Designing a nanobody against a Comamonas fucosyltransferase

The target is a 4-alpha-L-fucosyltransferase from Comamonas, possibly just one domain of it. The site lies mostly on strands, with some adjoining loops, and mixes aromatic and charged side chains. All structures and outcomes here are computed, and none rests on a binding measurement.

Target sequence: MNTDIMRVEFSHHIDASEADAEGFYEYYYEYDIYRFTLGGLSLVVRSYSDTWEQASVLRLEEAGKSRPLQPKDLKMPLVQQAREHLQSLGKQELRWFNPRHARYDPL

Starting nanobody: EVQLQESGGGLVQAGGSLRLSCAASGRGFRIEPMGWFRQAPGKEREFVAEIWFIDGSTYYADSVKGRFTISRDNAKNTVYLQMNSLKPEDTAVYYCAAVLRGRTGGAYWGQGTQVTVSS

Folding the sequences together gives this model.
């Protein structure tokens, strides 16, 4: 049985150009970041505001270094616990970025 | 649909540099991430580098770390790959990839640009 308690950190982000005189943006990204930490490993998850029911696992972080996920990582306790937490928030479409195939795969 | 246009490939001597560009047109606001892959003759296509719009995070294959730099211009939906200290092993067709962030899977790929590094 895992004795560590997963920590969840949340932040809200807007990454946008300045609006022009008519209020139009050249780009506008609004999203939430969830960072789940268990035993020195962290999982970074993004959920865009305009598709709030979807969440995508982007990367793992350990000791200040980050890497993309690999298929073998999907069975880690951190990933399983993060999945459960995200589902409890109503995130019904969970994905992870698979850099080997340049696509998002179901989690 | 997303269309990708690569440029900047060519022939260069070992130790030289090249800068690749990939411009995405269409619905660029739905793309994250963008990146580069390469394929040498007789080998499988391999990951080179990627960049994320949300925080500018970059990731590199071990074989190119410290030599290649990926960057972006959000206003133009363009990514760049600065390739320094080129080696003959870097010879390949380089493909730009753009991944839609919505519900559709898969990447859009450019047609590729040849990079040839002579010894």
């Amino acid at each position: 049985m895992n004795t560590d308690i997963m920590r969840v950190e949340f932040s809200h982000h807007i990454d946008a150009s300045e609006a022009d005189a008519e209020g139009f943006y050249e780009y506008y990204y609004e999203y939430d970041i969830y960072r789940f930490t268990l035993g020195g490993l962290s999982l970074v998850v993004r959920s865009y505001s305009d598709t709030w029911e979807q969440a995508s696992v982007l990367r793992l972080e350990e000791a200040g270094k980050s890497r993309p996920l690999q298929p073998k990582d999907l069975k880690m306790p951190l990933v399983q616990q993060a999945r459960e937490h995200l589902q409890s928030l109503g995130k019904q479409e969970l994905r992870w970025f698979n850099p080997r195939h340049a696509r998002y795969d179901p989690l | 649909e997303v269309q990708l246009q690569e440029s900047g490939g060519g022939l260069v001597q070992a130790g030289g540099s090249l800068r690749l560009s990939c411009a995405a047109s269409g619905r660029g606001f739905r793309i994250e991430p963008m990146g580069w892959f390469r394929q040498a003759p007789g080998k499988e296509r391999e990951f080179v580098a990627e960049i994320w719009f949300i925080d500018g995070s970059t990731y590199y294959a071990d074989s190119v770390k410290g030599r290649f730099t990926i960057s972006r211009d959000n206003a133009k939906n363009t990514v760049y790959l600065q390739m320094n200290s080129l080696k003959p092993e870097d010879t390949a067709v380089y493909y730009c990839a753009a991944v839609l962030r919505g519900r559709t899977g898969g990447a859009y790929w450019g047609q590729g640009t040849q990079v040839t590094v002579s010894s």

Numbering runs sequentially along each chain, with no antibody scheme. Residues belong to the binder unless marked as the target's. Each step is compared with the parent sequence, the best design so far.

1. Q: A107 in CDR3 grazes target A102. What does A107->I do? A: The predicted effect is negative, and the parent sequence stays. No reliable pose emerges; a bulky, branched side chain may not fit here.

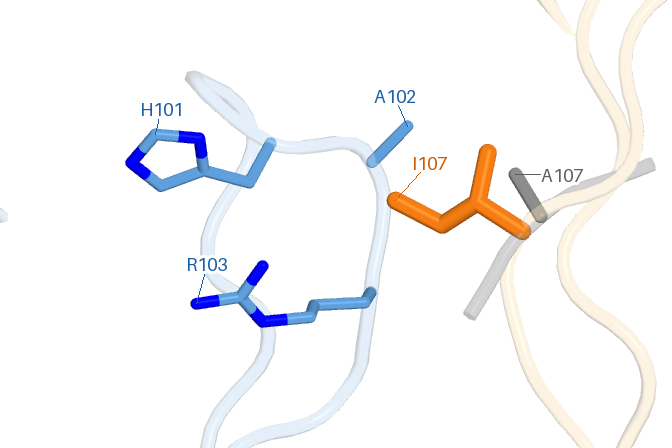
A107->I, laid onto the earlier pose near target H101, A102 and R103, with the old side chain gray, the new one orange and target residues blue. Each close-up shows one of several predicted models, with close polar atoms joined by dashes; the discussion ignores those that don't recur across predictions.

2. Q: F29 in CDR1 only brushes target Y29. How does F29->W fare? A: The modelled interaction gets weaker, so the change is dropped. The binder's placement becomes uncertain, perhaps because the larger ring disturbs the loop.

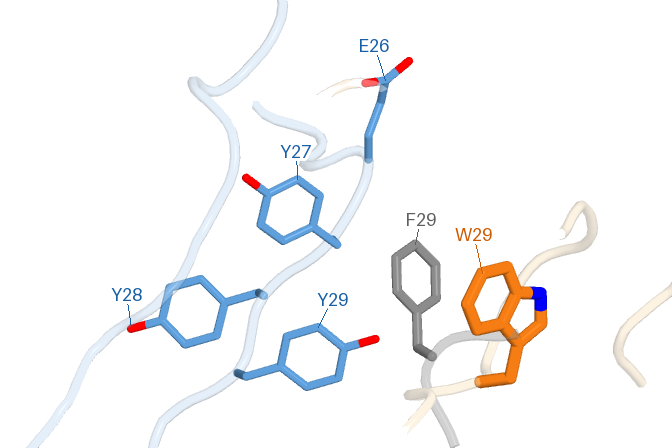
F29->W beside target E26, Y27, Y28 and Y29.

3. Q: E32 in CDR1 forms a salt bridge with target R46 and hydrogen bonds to target Y48 and, through backbone, Y104. What follows from E32->L? A: A negative predicted effect, with no dependable pose. Leucine can neither pair with arginine nor hydrogen bond through its side chain, which probably explains it. E32 stays.

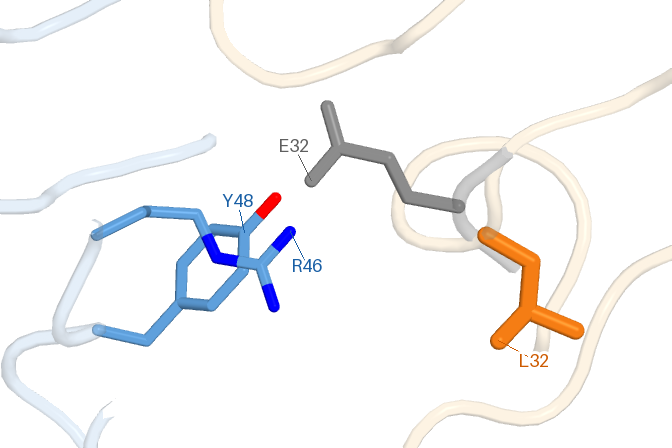
E32->L, laid onto the earlier pose, with target R46 and Y48.

4. Q: F53 in CDR2 rests against target Y29. What about F53->K? A: The modelled interaction weakens and F53 is retained. The complex is not confidently placed; a flexible, charged chain is presumably a poor substitute for ring-to-ring packing.

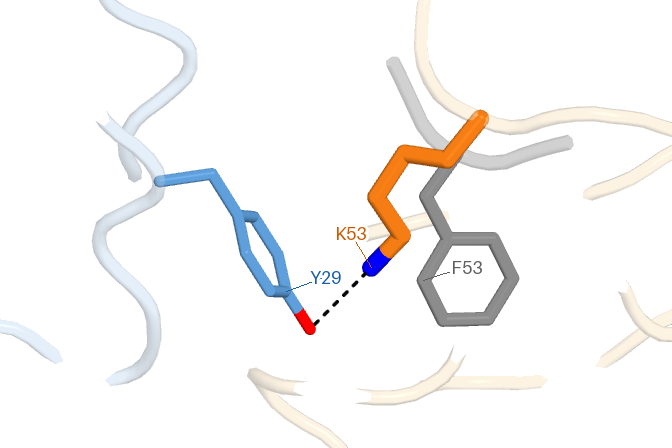
F53->K next to target Y29.

5. Q: Back at E32, the partner of target R46, Y48 and Y104, what does E32->F bring? A: The predicted effect is negative, and the change is discarded. Again no pose is trustworthy. With an aromatic and an aliphatic replacement both faring worse, the missing carboxylate is the likely cause.

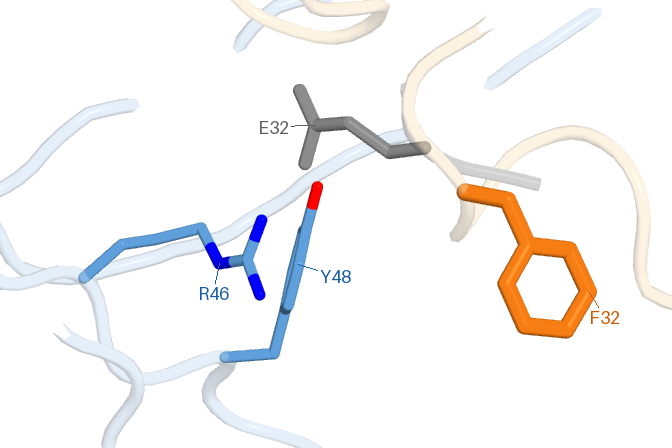
E32->F, laid onto the earlier pose, with target R46 and Y48.

6. Q: R103 in CDR3 makes scant contact with target R95. What happens with R103->V? A: The modelled interaction gets stronger, and this becomes the parent sequence. V103 makes a backbone hydrogen bond to target R95, and T104 gains a hydrogen bond to target E93. Removing a positive charge beside an arginine may let the loop settle closer.

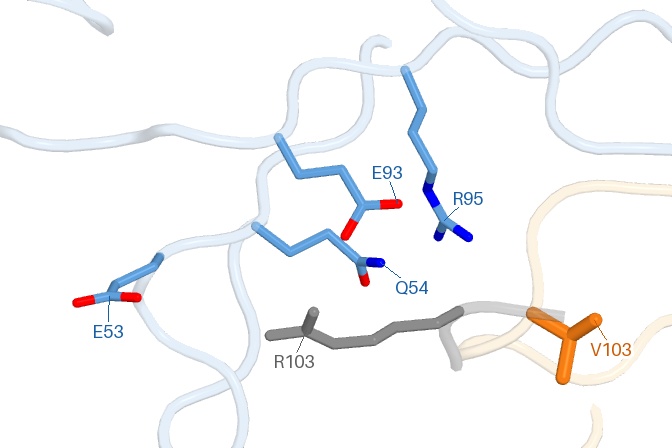
R103->V with target E53, Q54, E93 and R95.

7. Q: T104 in CDR3 hydrogen bonds to target E93 and lies against target D105 and P106. How does T104->Y do? A: The predicted effect is strongly negative, so T104 stays. No convincing pose is found. Tyrosine keeps a hydroxyl but holds it much farther out, on a ring that may be too large.

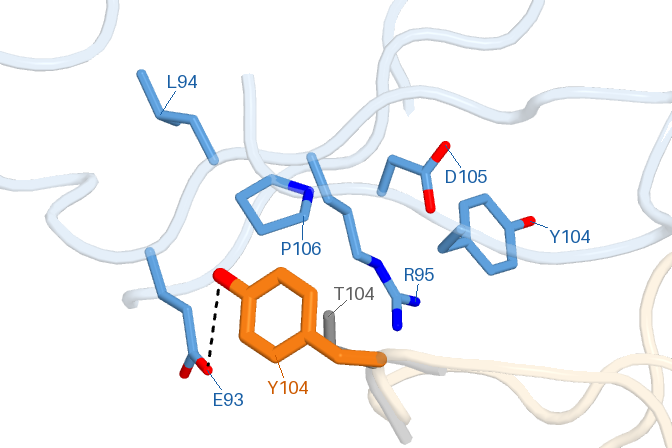
T104->Y among target E93, R95, Y104, D105 and P106.

8. Q: D55 in CDR2 forms a salt bridge with target R59. What comes of D55->E? A: The modelled interaction gets weaker, and the parent sequence stands. The pose is uncertain. Since the charge is preserved, extra reach may matter in this setting, but no contacts are available to show how.

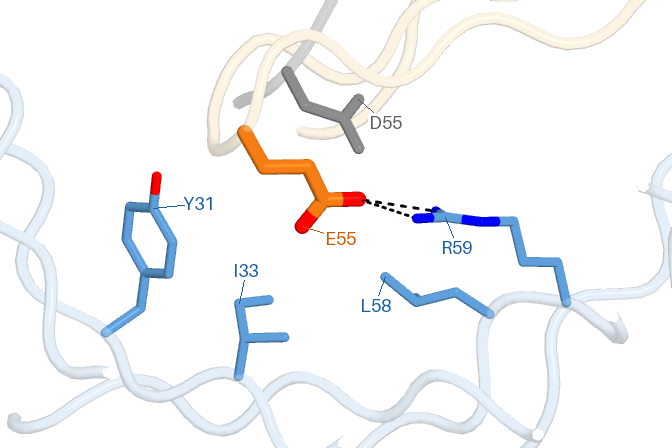
D55->E with target Y31, I33, L58 and R59.

9. Q: G105 in CDR3 shares a backbone-to-backbone hydrogen bond with target Y104. What is the result of G105->V? A: A much weaker modelled interaction, without a reliable pose, so glycine remains. Such close backbone pairing may need glycine's flexibility or its lack of a side chain.

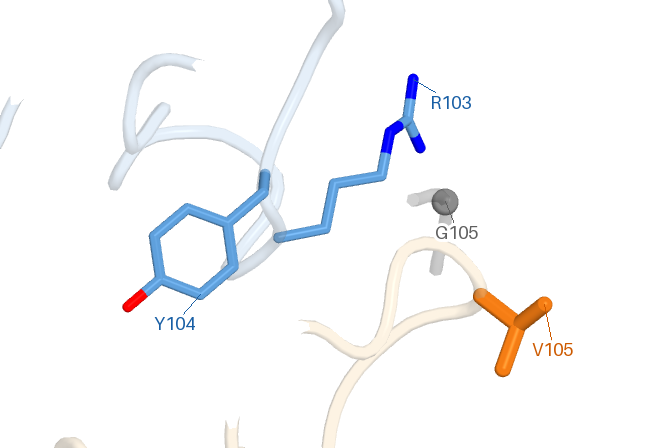
G105->V beside target R103 and Y104.

10. Q: P33 in CDR1 packs against target F97, and S57 in CDR2 hardly reaches target R59. What do P33->V and S57->I do together? A: The predicted effect is positive, and both are carried forward. The pose shifts: V33 still meets target F97, I57 lies against target R59 and S66, and R30 reaches target Y27 and Y29. E32 loses its bond to target Y48, and W52 leaves target Y104. Added nonpolar packing may help, but neither change can be credited alone.

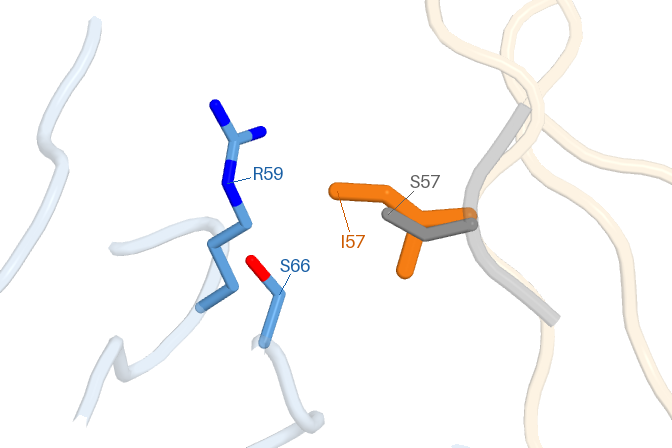
S57->I with target R59 and S66, the old binder laid onto the new pose.

11. Q: W52 in CDR2 covers target L58 and F97. R101 in CDR3 now pairs with target D15 and packs and hydrogen bonds with target Y29 and Y31. What about W52->I with R101->K? A: The modelled interaction gets far weaker, and neither is kept. In a shifted pose, I52 scarcely touches target L58, while K101 moves to target Y48 and D50. Losing either the broad ring or arginine's bonding network could be responsible.

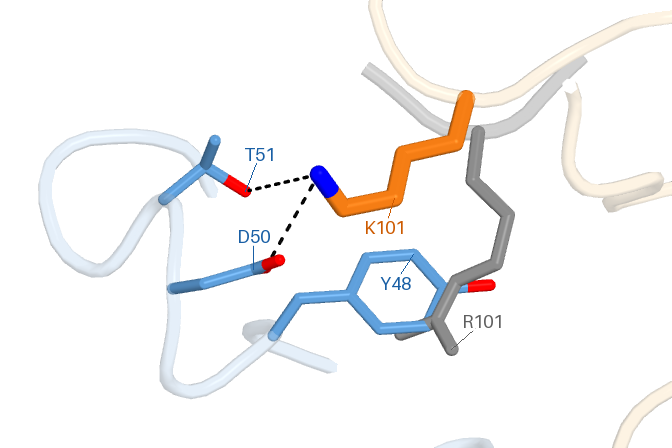
R101->K with target Y48, D50 and T51, the old binder laid onto the new pose.

12. Q: Y59 in CDR2 leans on target P68, and G102 in CDR3 makes a backbone hydrogen bond to target Y48. How do Y59->D and G102->R fare? A: Their predicted effect is negative, so both are dropped. D59 still touches target P68. R102 packs against target Y29 and Y48, pairs with target D50 and bonds to target T51, while framework W109 loses target A102. These contacts do not readily explain the decline.

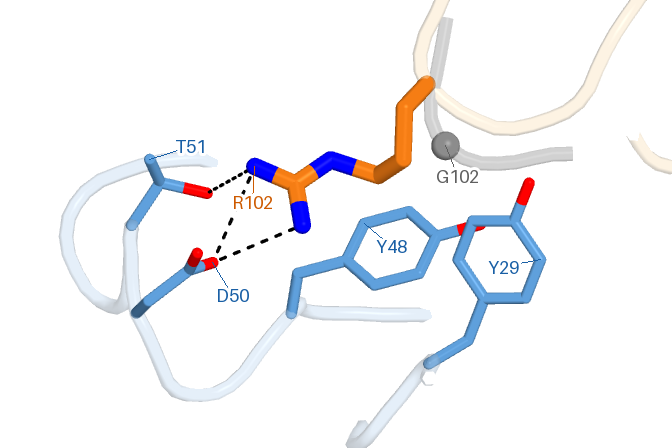
G102->R among target Y29, Y48, D50 and T51.

13. Q: I54 in CDR2 has no consistent target contact in the parent sequence. What does I54->A do? A: The predicted effect is strongly negative, and I54 stays. Alanine has no consistent contact either, so contacts give no explanation. Isoleucine does pack against target Y31, R46 and L58 in the starting design, so its bulk may still matter.

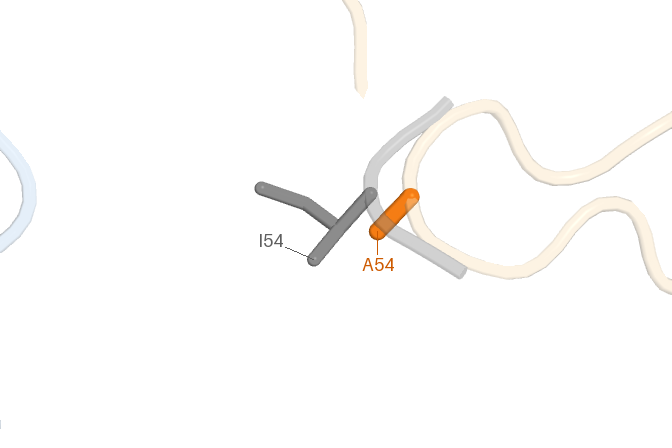
I54->A, with no target residue close enough to be drawn.

14. Q: R101 engages target D15, Y29 and Y31. What follows from R101->I alone? A: The modelled interaction becomes much weaker, so arginine is retained. The pose shifts, and I101 packs against target Y29 and Y48 with no salt bridge or hydrogen bond. Packing alone apparently cannot replace arginine's polar contacts.

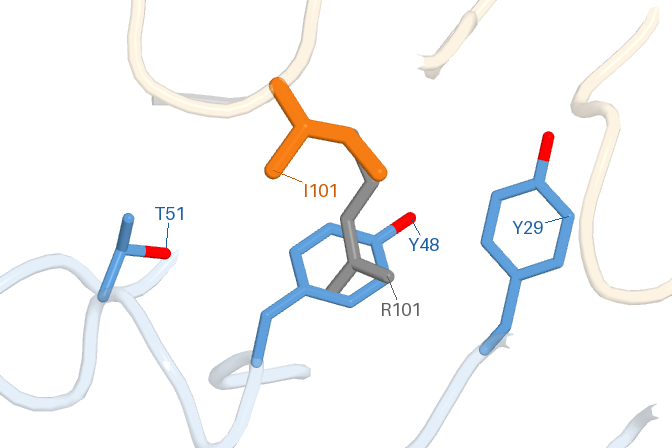
R101->I with target Y29, Y48 and T51, the old binder laid onto the new pose.

15. Q: A107 now shares a backbone-to-backbone hydrogen bond with target A102. What happens with A107->S? A: The predicted effect is positive, giving a new parent sequence. S107 bonds to the backbone of target A102. E32 regains its bond to target Y48 and packs against target Y48 and Y104, although R101 loses target D15. Compared with isoleucine in step 1, a small polar side chain seems to suit this spot.

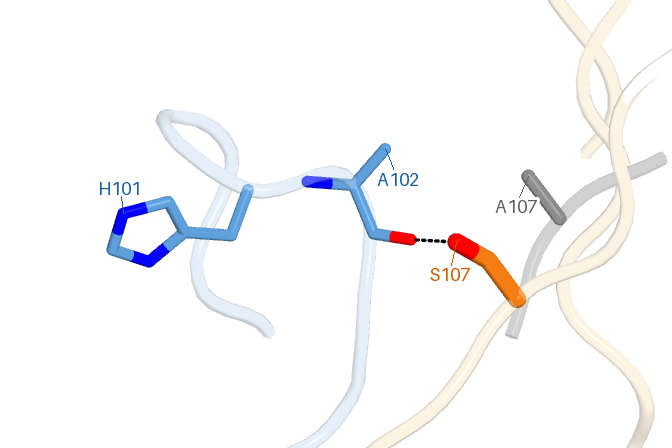
A107->S beside target H101 and A102.

16. Q: I57 now rests only on target R59. How does I57->Y compare? A: The modelled interaction is about the same, and I57 stays. Y57 packs against target R59 and S66 and bonds to the latter's backbone. However, Y59 loses its bond to target S66 and V99 loses target R103, so gains and losses may cancel.

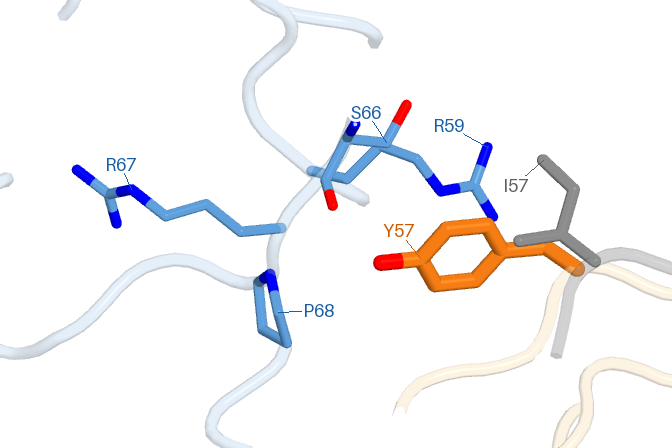
I57->Y with target R59, S66, R67 and P68.

17. Q: D55 pairs with target R59, while T104 bonds to target R95 and packs against target R95, Y104, D105 and P106. What do D55->E and T104->Y do together? A: The predicted effect is strongly negative, and neither is adopted. E55 switches to target R46. The new tyrosine keeps only packing against target R95 and P106, and R101 and V103 lose their backbone bonds to target R95. Step 7 makes tyrosine the likelier culprit, though D55->E also fared worse alone.

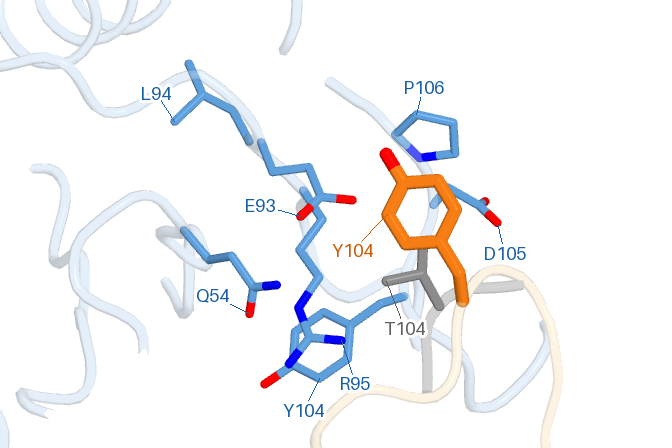
T104->Y among target E93, R95, Y104, D105 and P106.

18. Q: E32 engages target R46, Y48 and Y104, and V99 in CDR3 nestles against target F97, A102, R103 and Y104. What about E32->L with V99->I? A: The modelled interaction gets far weaker, and the parent sequence holds. No credible pose remains. Losing the carboxylate probably hurts, as in step 3; the part played by V99->I is unresolved.

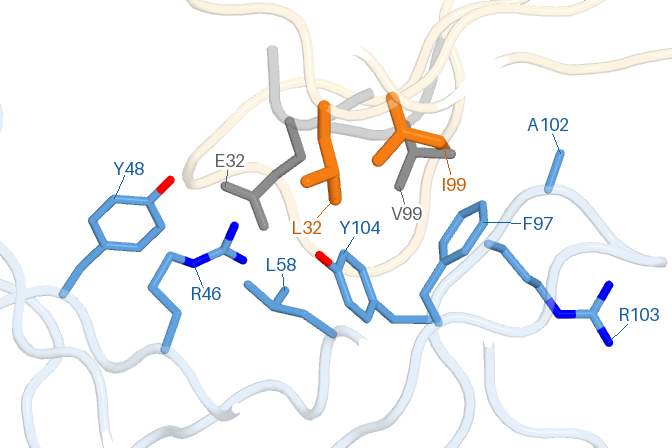
E32->L and V99->I with target R46, Y48, F97, A102 and Y104.

19. Q: E32 pairs with target R46 and bonds to target Y48 and Y104, while D55 pairs with target R59. What do E32->D and D55->E bring? A: The modelled interaction gets stronger, and both are kept. D32 retains its partners and adds a salt bridge to target R95, while E55 bridges target R46 and R59. W52 gains packing against target R46, and framework N74 bonds to target Y29. The acids seem to fit the arginines better as a pair; E32->D is never tried alone, and D55->E has not helped in other settings.

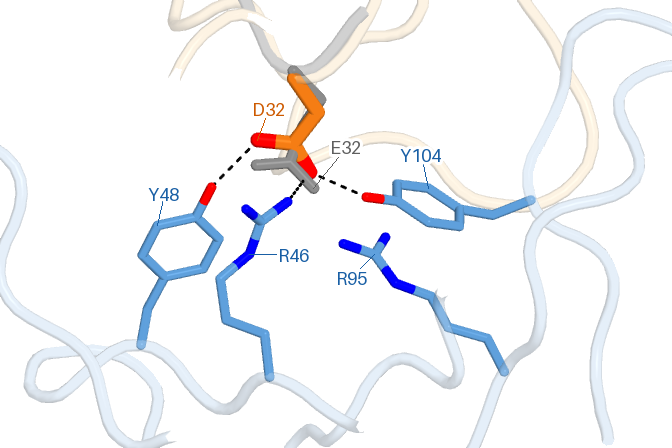
E32->D among target R46, Y48, R95 and Y104.

The design from step 19 is the best overall, with a confident modelled interface and a far stronger predicted interaction than the start. It carries E32->D, P33->V, D55->E, S57->I, R103->V and A107->S.

Final nanobody: EVQLQESGGGLVQAGGSLRLSCAASGRGFRIDVMGWFRQAPGKEREFVAEIWFIEGITYYADSVKGRFTISRDNAKNTVYLQMNSLKPEDTAVYYCAAVLRGVTGGSYWGQGTQVTVSS

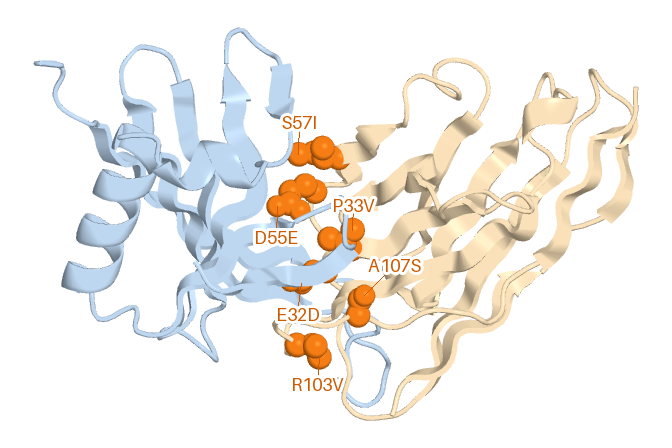
The whole final complex, with the target pale blue, the binder pale orange and side chains that differ from the start as orange spheres.

What does this target want from a binder? The predictions favor acids at 32 and 55 facing target R46, R59 and R95, best as D32 with E55. They favor nonpolar packing around target F97, supplied by V33, W52 and V99, along with F53, I54 and a sizeable side chain at 57. In CDR3 they favor R101, finally paired with target D50, then V103, T104, G105 and S107, compact residues that hydrogen bond with target E93, R95, A102 and Y104.

The predictions argue against hydrophobic replacements at 32 or 101, lysine at 53, alanine at 54, arginine at 103, and added bulk such as W29, Y104, V105 or I107 on the binder. Extra contacts alone do not ensure a better predicted interaction, and a change that fares badly by itself can still belong to a favorable pair.